# Design review of a minibinder against the interleukin-17 receptor B SEFIR domain

The target was the SEFIR domain of mouse interleukin-17 receptor B, the receptor's cytoplasmic signalling domain. The site spanned helices, strands and adjoining loops, with a mix of aromatic, aliphatic and polar side chains.

Target sequence: LIKVLVVYPSEICFHHTVCRFTDFLQNYCRSEVILEKWQKKKIAEMGPVQWLTTQKQAADKVVFLLPSDVPTLCDSACGHNEGSARENSQDLFPLAFNLFCSDFSSQTHLHKYLVVYLGGADLKGDYNALSVCPQYHLMKDATAFHT

The starting design was a helical minibinder of 94 residues that could not be placed reliably on the target.

Starting sequence: SSIDDLLDALEKFYEDGPDEHLAAFVMMIRINNHPDFEEIFAKYGASKEFQEDYNKLNDEMRDIVIDYLENGLSREEAKEKLEKKLDEFIKKYN

A model of the two together, with the target as the first chain:
């Protein structure tokens, strides 16, 4: 099995799409997915920086998953999005980016990192250093992951 | 082989309602676990030439996968083409 740490911006409408992406990885890519929402208790015990560093070291791949520019259908159809989304006020994406920058500076573990776009999203200027990672545009309009 | 495993997974995925970009991602995940890639990325990962070559490799392998899934390329031909592209890339940077 390939261990894949998936990190994504904390947007409420993106959660459903992330779940379908992780199902895809597990079903077709022989992947064991590591996702922060599945380990909230452990993150609270270790702190987000220590947790993320530990999971990055254990993972074979670290995926920066970027949302679509296309509006998602994951409001009330996603179910308990209000409760779950409200609990995840801290965004681990910037922390994961800082970890990448550290590895990039030391030229270590670079084979782990890749960027996945689920639509027409672009990297923001703050994250343009990720452009050196392998980049995959998985959907022109991301509809397969929303249905 | 790892390519056989990839093609098996793509056949299953294709039955469920294919997306060529998702098939390309399945291919990428399985290829990027090749043991030589850690050393290659450590040496060349920041190089613009490497980034372009790596993107080209992924595009070419994606086209082979699409030919296999949609355009009648046989499994034996797809496997041979995929192995050739991967071997050529690894030899260039090893």
């Amino acid at each position: 099995l390939i261990k894949v740490l998936v990190v994504y911006p904390s947007e409420i409408c993106f959660h459903h799409t992330v779940c379908r992406f992780t199902d895809f990885l597990q079903n077709y890519c022989r992947s064991e997915v590591i996702l922060e929402k599945w380990q909230k208790k452990k993150i609270a015990e270790m702190g987000p920086v220590q947790w993320l560093t530990t999971q990055k070291q254990a993972a074979d791949k670290v995926v920066f998953l970027l949302p679509s520019d296309v509006p998602t259908l994951c409001d009330s159809a996603c179910g308990h999005n209000e409760g779950s989304a409200r609990e995840n006020s801290q965004d681990l994406f910037p922390l994961a980016f800082n970890l990448f920058c550290s590895d990039f500076s030391s030229q270590t573990h670079l084979h782990k990192y890749l960027v996945v776009y689920l639509g027409g999203a672009d990297l923001k200027g703050d994250y343009n250093a990720l452009s050196v990672c392998p980049q995959y545009h998985l959907m022109k309009d991301a509809t397969a992951f929303h249905t | 082989s790892s390519i056989d495993d990839l093609l098996d997974a793509l056949e299953k995925f294709y039955e469920d309602g294919p997306d060529e970009h998702l098939a390309a991602f399945v291919m990428m995940i399985r290829i990027n676990n090749h043991p030589d890639f850690e050393e290659i990325f450590a040496k060349y990962g920041a190089s613009k030439e490497f980034q372009e070559d790596y993107n080209k490799l992924n595009d070419e392998m994606r086209d082979i996968v699409i030919d296999y899934l949609e355009n009648g390329l046989s499994r034996e031909e797809a496997k041979e083409k995929l192995e050739k592209k991967l071997d050529e890339f690894i030899k260039k940077y090893n």

All structures and binding outcomes here were predicted by a model, and experiments might show something different.

Variant 1. With the replacements F13S and H21D, the binder scored far above the starting design and gained a defined position on the target. Binder S13, in helix 1, hydrogen bonded through its backbone to target Y28. Binder D21, in helix 2, lay against target Y136 and hydrogen bonded to the backbone of target H137. A carboxylate is a good acceptor for a backbone amide, and losing the bulky phenylalanine may have let helix 1 approach, but neither replacement was tested alone. This variant became the running best.

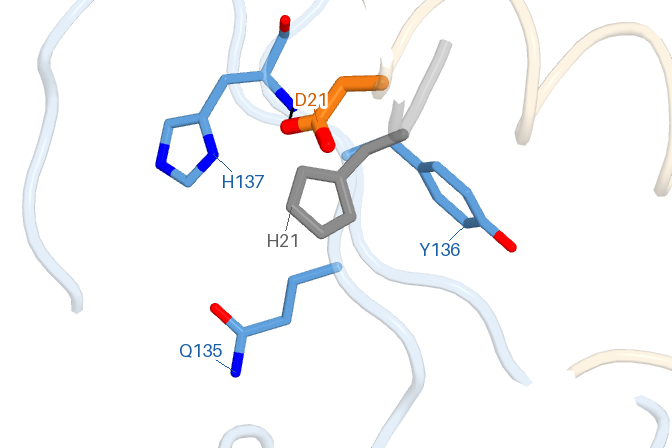
H21D near target Q135, Y136 and H137, with the old binder overlaid on the new pose, the old side chain in gray, the new one in orange and target residues in blue. Throughout, dashed lines are the polar contacts of just the one model drawn; the discussion ignores those that don't recur across predictions.

Variant 2. N33W with Q51L was predicted to bind far worse than the running best, and was dropped. Binder N33 had only grazed target L1, I2, C29 and R30, while binder Q51 had rested on target L110 and hydrogen bonded to the backbone of L110 and H111. The variant had no dependable pose. Leucine's side chain cannot make those bonds, and tryptophan may have been too large for position 33.

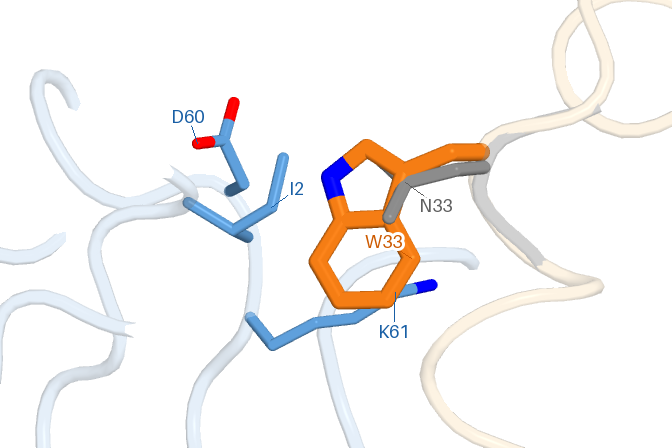
N33W beside target I2, D60 and K61.

Variant 3. The pair I29F and F41Y underperformed the running best in silico and was not kept. Binder I29 had touched target I2 and C29, whereas F29 met C29, K61 and L114. Binder position 41 stayed against target H111. The binder shifted, gaining a hydrogen bond from its D16 to target Y28 but losing those made by its S13 and D21. The rearrangement may have cost more than the new packing returned.

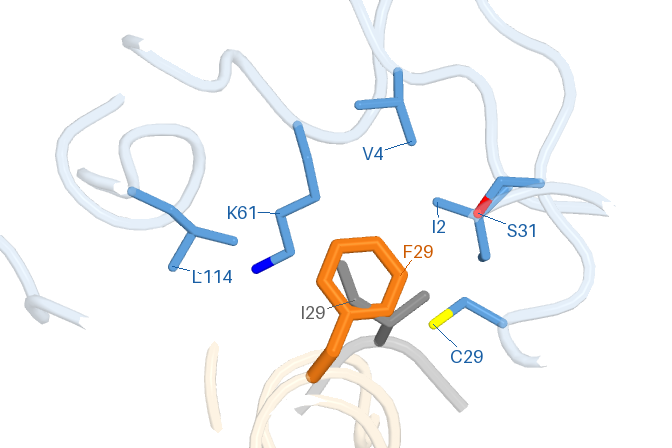
I29F among target I2, V4, C29, K61 and L114.

Variant 4. K12L and N32Y were predicted to impair binding severely, leaving the running best unchanged. Binder K12 had lain against target Y28, and binder N32 against target I2 and K61. Afterwards the binder could not be placed with confidence. Tyrosine may have crowded a space that suited the smaller asparagine, though no reliable contacts were available to confirm this.

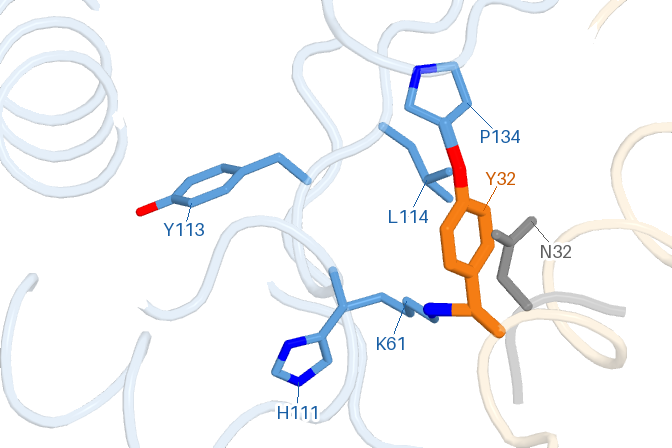
N32Y with target K61, H111, Y113, L114 and P134.

Variant 5. With V26I and R30Q, both in helix 2, the modelled interface improved. Binder V26 had contacted target Y28, and the longer isoleucine also reached target F24. Binder R30 had held its positive charge close to target R30. Glutamine preserved the hydrogen bond to the backbone of target Y28 and settled against target C29 and R30. Fuller coverage of the aromatic rings and relief of charge repulsion were both plausible contributors. Both replacements entered the running best.

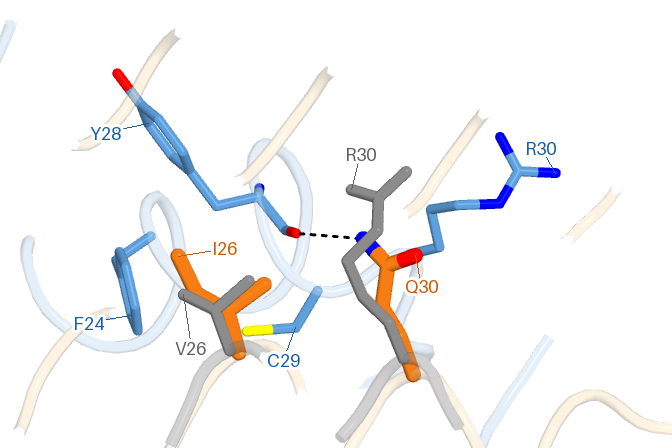
R30Q and V26I facing target F24, Y28, C29 and R30.

Variant 6. A variant combining K12F, D16M, D21S and Q30Y scored below the running best and was set aside. Binder positions 12, 21 and 30 retained their contacts, and M16 reached target T143 and A144, where the aspartate had had no steady partner. Elsewhere, binder A9 and L22 gained contacts, while binder S13, A24 and F25 lost their packing against target Y28, Y136 and C29, respectively. These mixed changes did not clearly explain the decline.

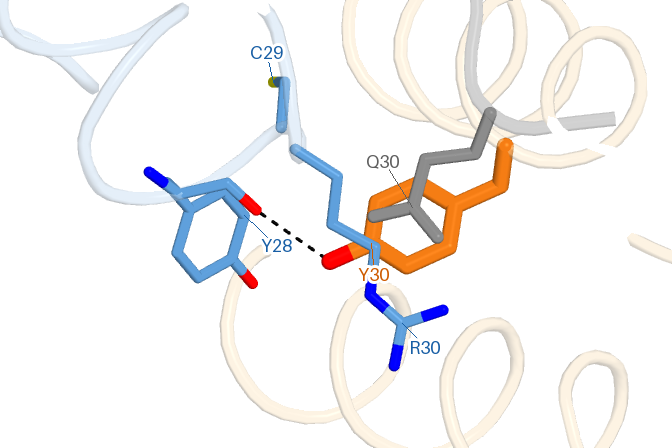
Q30Y next to target Y28, C29 and R30.

Variant 7. After Q30M and A46G, the modelled interface deteriorated sharply, and neither was carried forward. Binder Q30 had hydrogen bonded to the backbone of target Y28, and binder A46, in a loop, had touched target T108. No trustworthy pose remained. Methionine lacks glutamine's hydrogen-bond donor, while glycine removes a methyl group and loosens the backbone, so either could have been responsible.

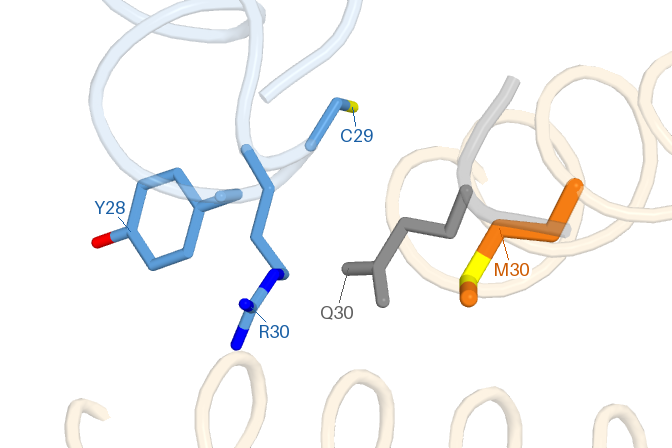
Q30M alongside target Y28, C29 and R30.

Variant 8. D21F together with Y54I scored far below the running best and was rejected. Binder D21 had hydrogen bonded to the backbone of target H137. Binder Y54, in helix 4, had hydrogen bonded to target K61 and leaned on target H111. Neither new side chain could form such bonds, but the binder's placement became too uncertain to tell whether lost polarity or altered shape mattered more.

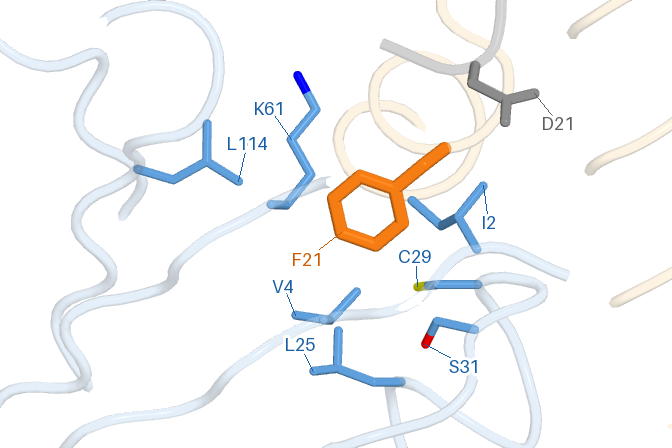
D21F shown with target I2, V4, L25, C29, K61 and L114.

Variant 9. The replacements F41Y, A46L, N55Q and L82I were predicted to improve binding slightly. Where binder A46 had touched target T108, leucine reached target F104, Q107, L110 and V132, a largely hydrophobic patch suited to its branched side chain. Binder Y41, in helix 3, added target L110 to its contact with H111. Binder positions 55 and 82 had no lasting target contact before or after. The binder also moved, so that its D16 gained a hydrogen bond to target Y28 and its D21 lost the one to target H137. The leucine was a plausible source of the small gain, but was not isolated. All four replacements joined the running best.

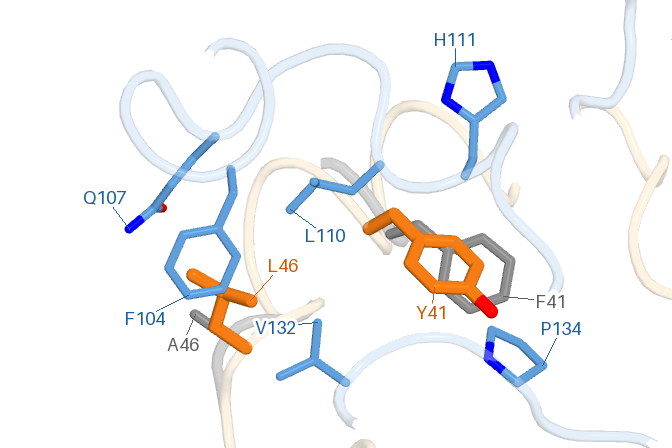
A46L and F41Y near target F104, Q107, L110, H111 and V132.

Variant 10. With S13L and F25Q, the binder was predicted to bind far worse, and the running best stood. Binder S13 had touched target Y28, while binder F25 had nestled among target F24, L25, C29, V116, Y136 and L138. The variant lacked a credible binding position. Putting a polar amide into that hydrophobic pocket was the likelier cause, although renewed bulk at binder position 13 may also have hurt.

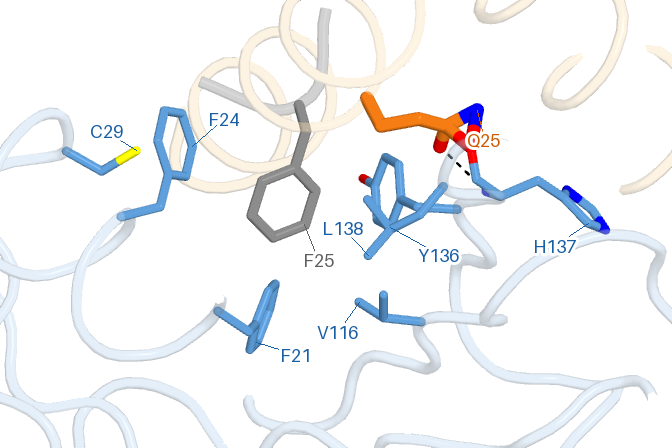
F25Q amid target F21, F24, C29, V116, Y136 and L138.

Variant 11. L22E and E38S underperformed the running best in silico and were discarded. Binder L22 had contacted target F24, L138 and F145, of which glutamate kept only F24. Shortening binder E38 to serine removed its packing against target H111. The pose shifted and binder D21 formed a salt bridge with target K140, which apparently did not make up for the lost packing or for a charge beside a nonpolar surface.

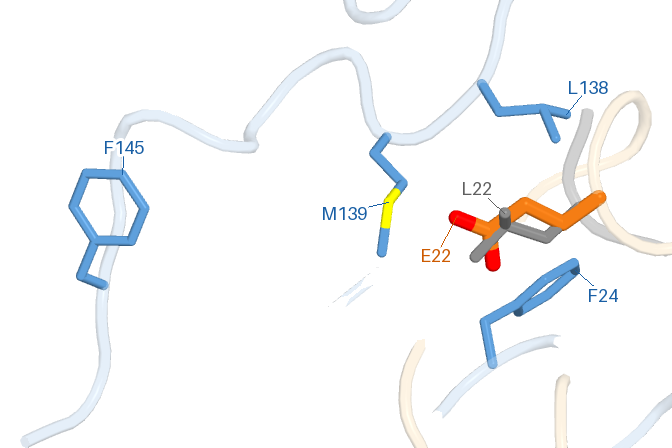
L22E near target F24, L138, M139 and F145.

Variant 12. Q30K and L46A were predicted to impair binding greatly, so neither was retained. Binder Q30 had been hydrogen bonding to target R30 and the backbone of target C29, and binder L46 had covered the patch around target F104. The new pose was unreliable. Lysine probably revived the repulsion with target R30, while alanine was likely too short for the patch. Earlier designs had docked with both a positive residue 30 and A46, however, so this did not fully account for the size of the loss.

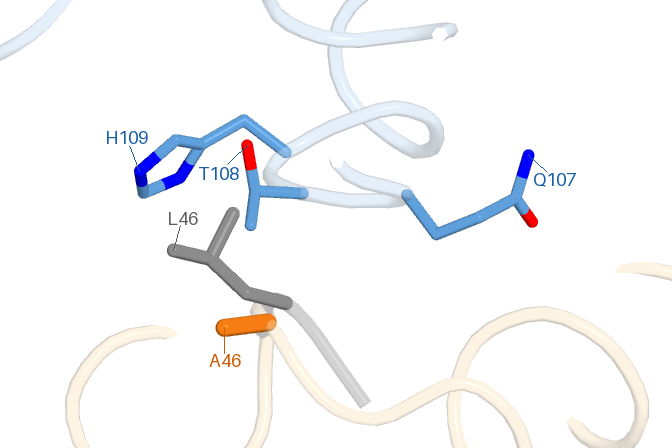
L46A with target Q107, T108 and H109.

Variant 13. The variant carrying I29M and F37T scored far below the running best and was dropped. Binder I29 had contacted target C29 and L114, but methionine kept only C29. Binder position 37 merely brushed target H111 in either form. Binder N32 lost its backbone hydrogen bond to target K61, while binder F25 and M28 picked up target L114. These modest changes left so large a fall unexplained; F37 may have been supporting the binder's own fold.

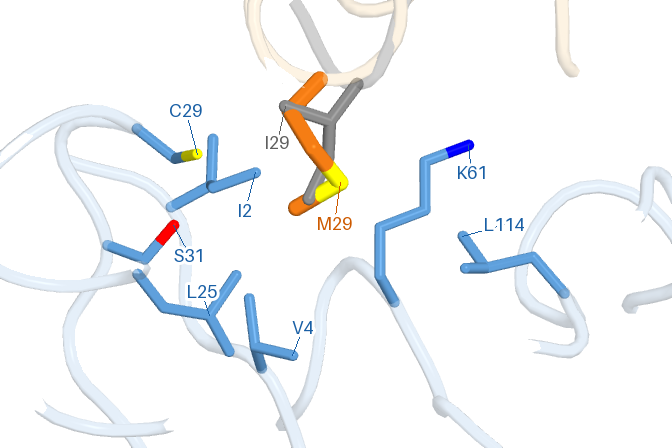
I29M among target I2, V4, C29, K61 and L114.

Variant 14. I29F paired with Y54E outperformed the running best in silico and replaced it. Binder F29 kept isoleucine's contacts with target C29 and L114 and extended to I2, V4 and K61. Binder Y54 had rested on target P134, which glutamate scarcely reached. Binder N32 gave up some contact with target K61 and gained a hydrogen bond to target Y136. The ring's broader packing across the target strands was a reasonable explanation, yet I29F had been part of a loss in variant 3, where it reached neither I2 nor V4. Its value probably depended on the surrounding sequence and pose, and Y54E may have contributed.

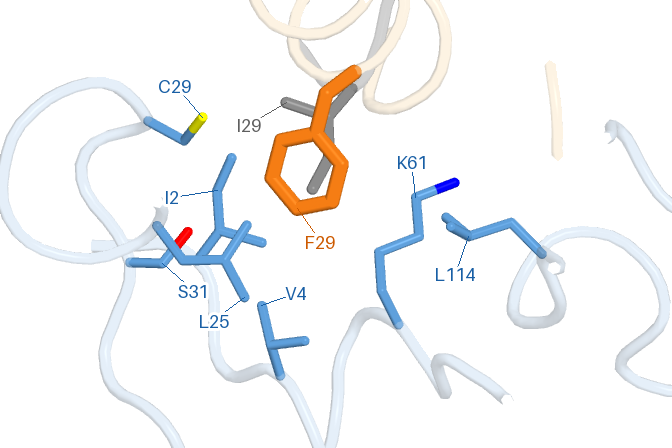
I29F beside target I2, V4, L25, C29, K61 and L114.

Variant 14 was the best design overall, with a confidently modelled interface, and was predicted to bind far better than the start. It carried F13S, H21D, V26I, I29F, R30Q, F41Y, A46L, Y54E, N55Q and L82I.

Final sequence: SSIDDLLDALEKSYEDGPDEDLAAFIMMFQINNHPDFEEIYAKYGLSKEFQEDEQKLNDEMRDIVIDYLENGLSREEAKEKIEKKLDEFIKKYN

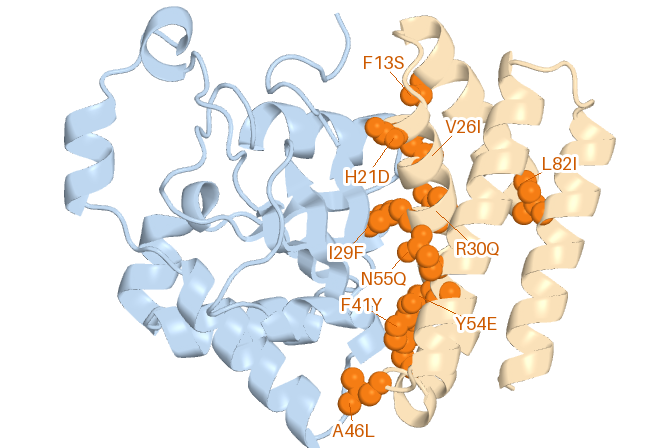
The whole final complex, with the target in pale blue, the binder in pale orange and side chains that differ from the start as orange spheres.

The predictions favored a hydrophobic face on binder helix 2 as the core of the interface. Binder F25 occupied the pocket around target F24, V116, Y136 and L138, flanked by aliphatic L22 and I26, while binder F29 covered the strands near target I2 and L114. On one side, binder K12, a small S13 and a hydrogen-bonding D16 surrounded target Y28. Nearby, neutral binder Q30 bonded to the target backbone, and binder D5 formed a salt bridge with target R30. On the other side, binder E38 and Y41 met target H111, and leucine at binder position 46 covered target F104, L110 and V132.

The predictions disfavored polar or charged side chains at binder positions 22 and 25, positive or hydrophobic replacements for Q30, and a shortened side chain at 46. Variants with large hydrophobic residues at binder positions 13, 21, 32 or 33, or with methionine at 29 and threonine at 37, also fared poorly. Every variant changed several residues at once, so these preferences remained inferences from combinations.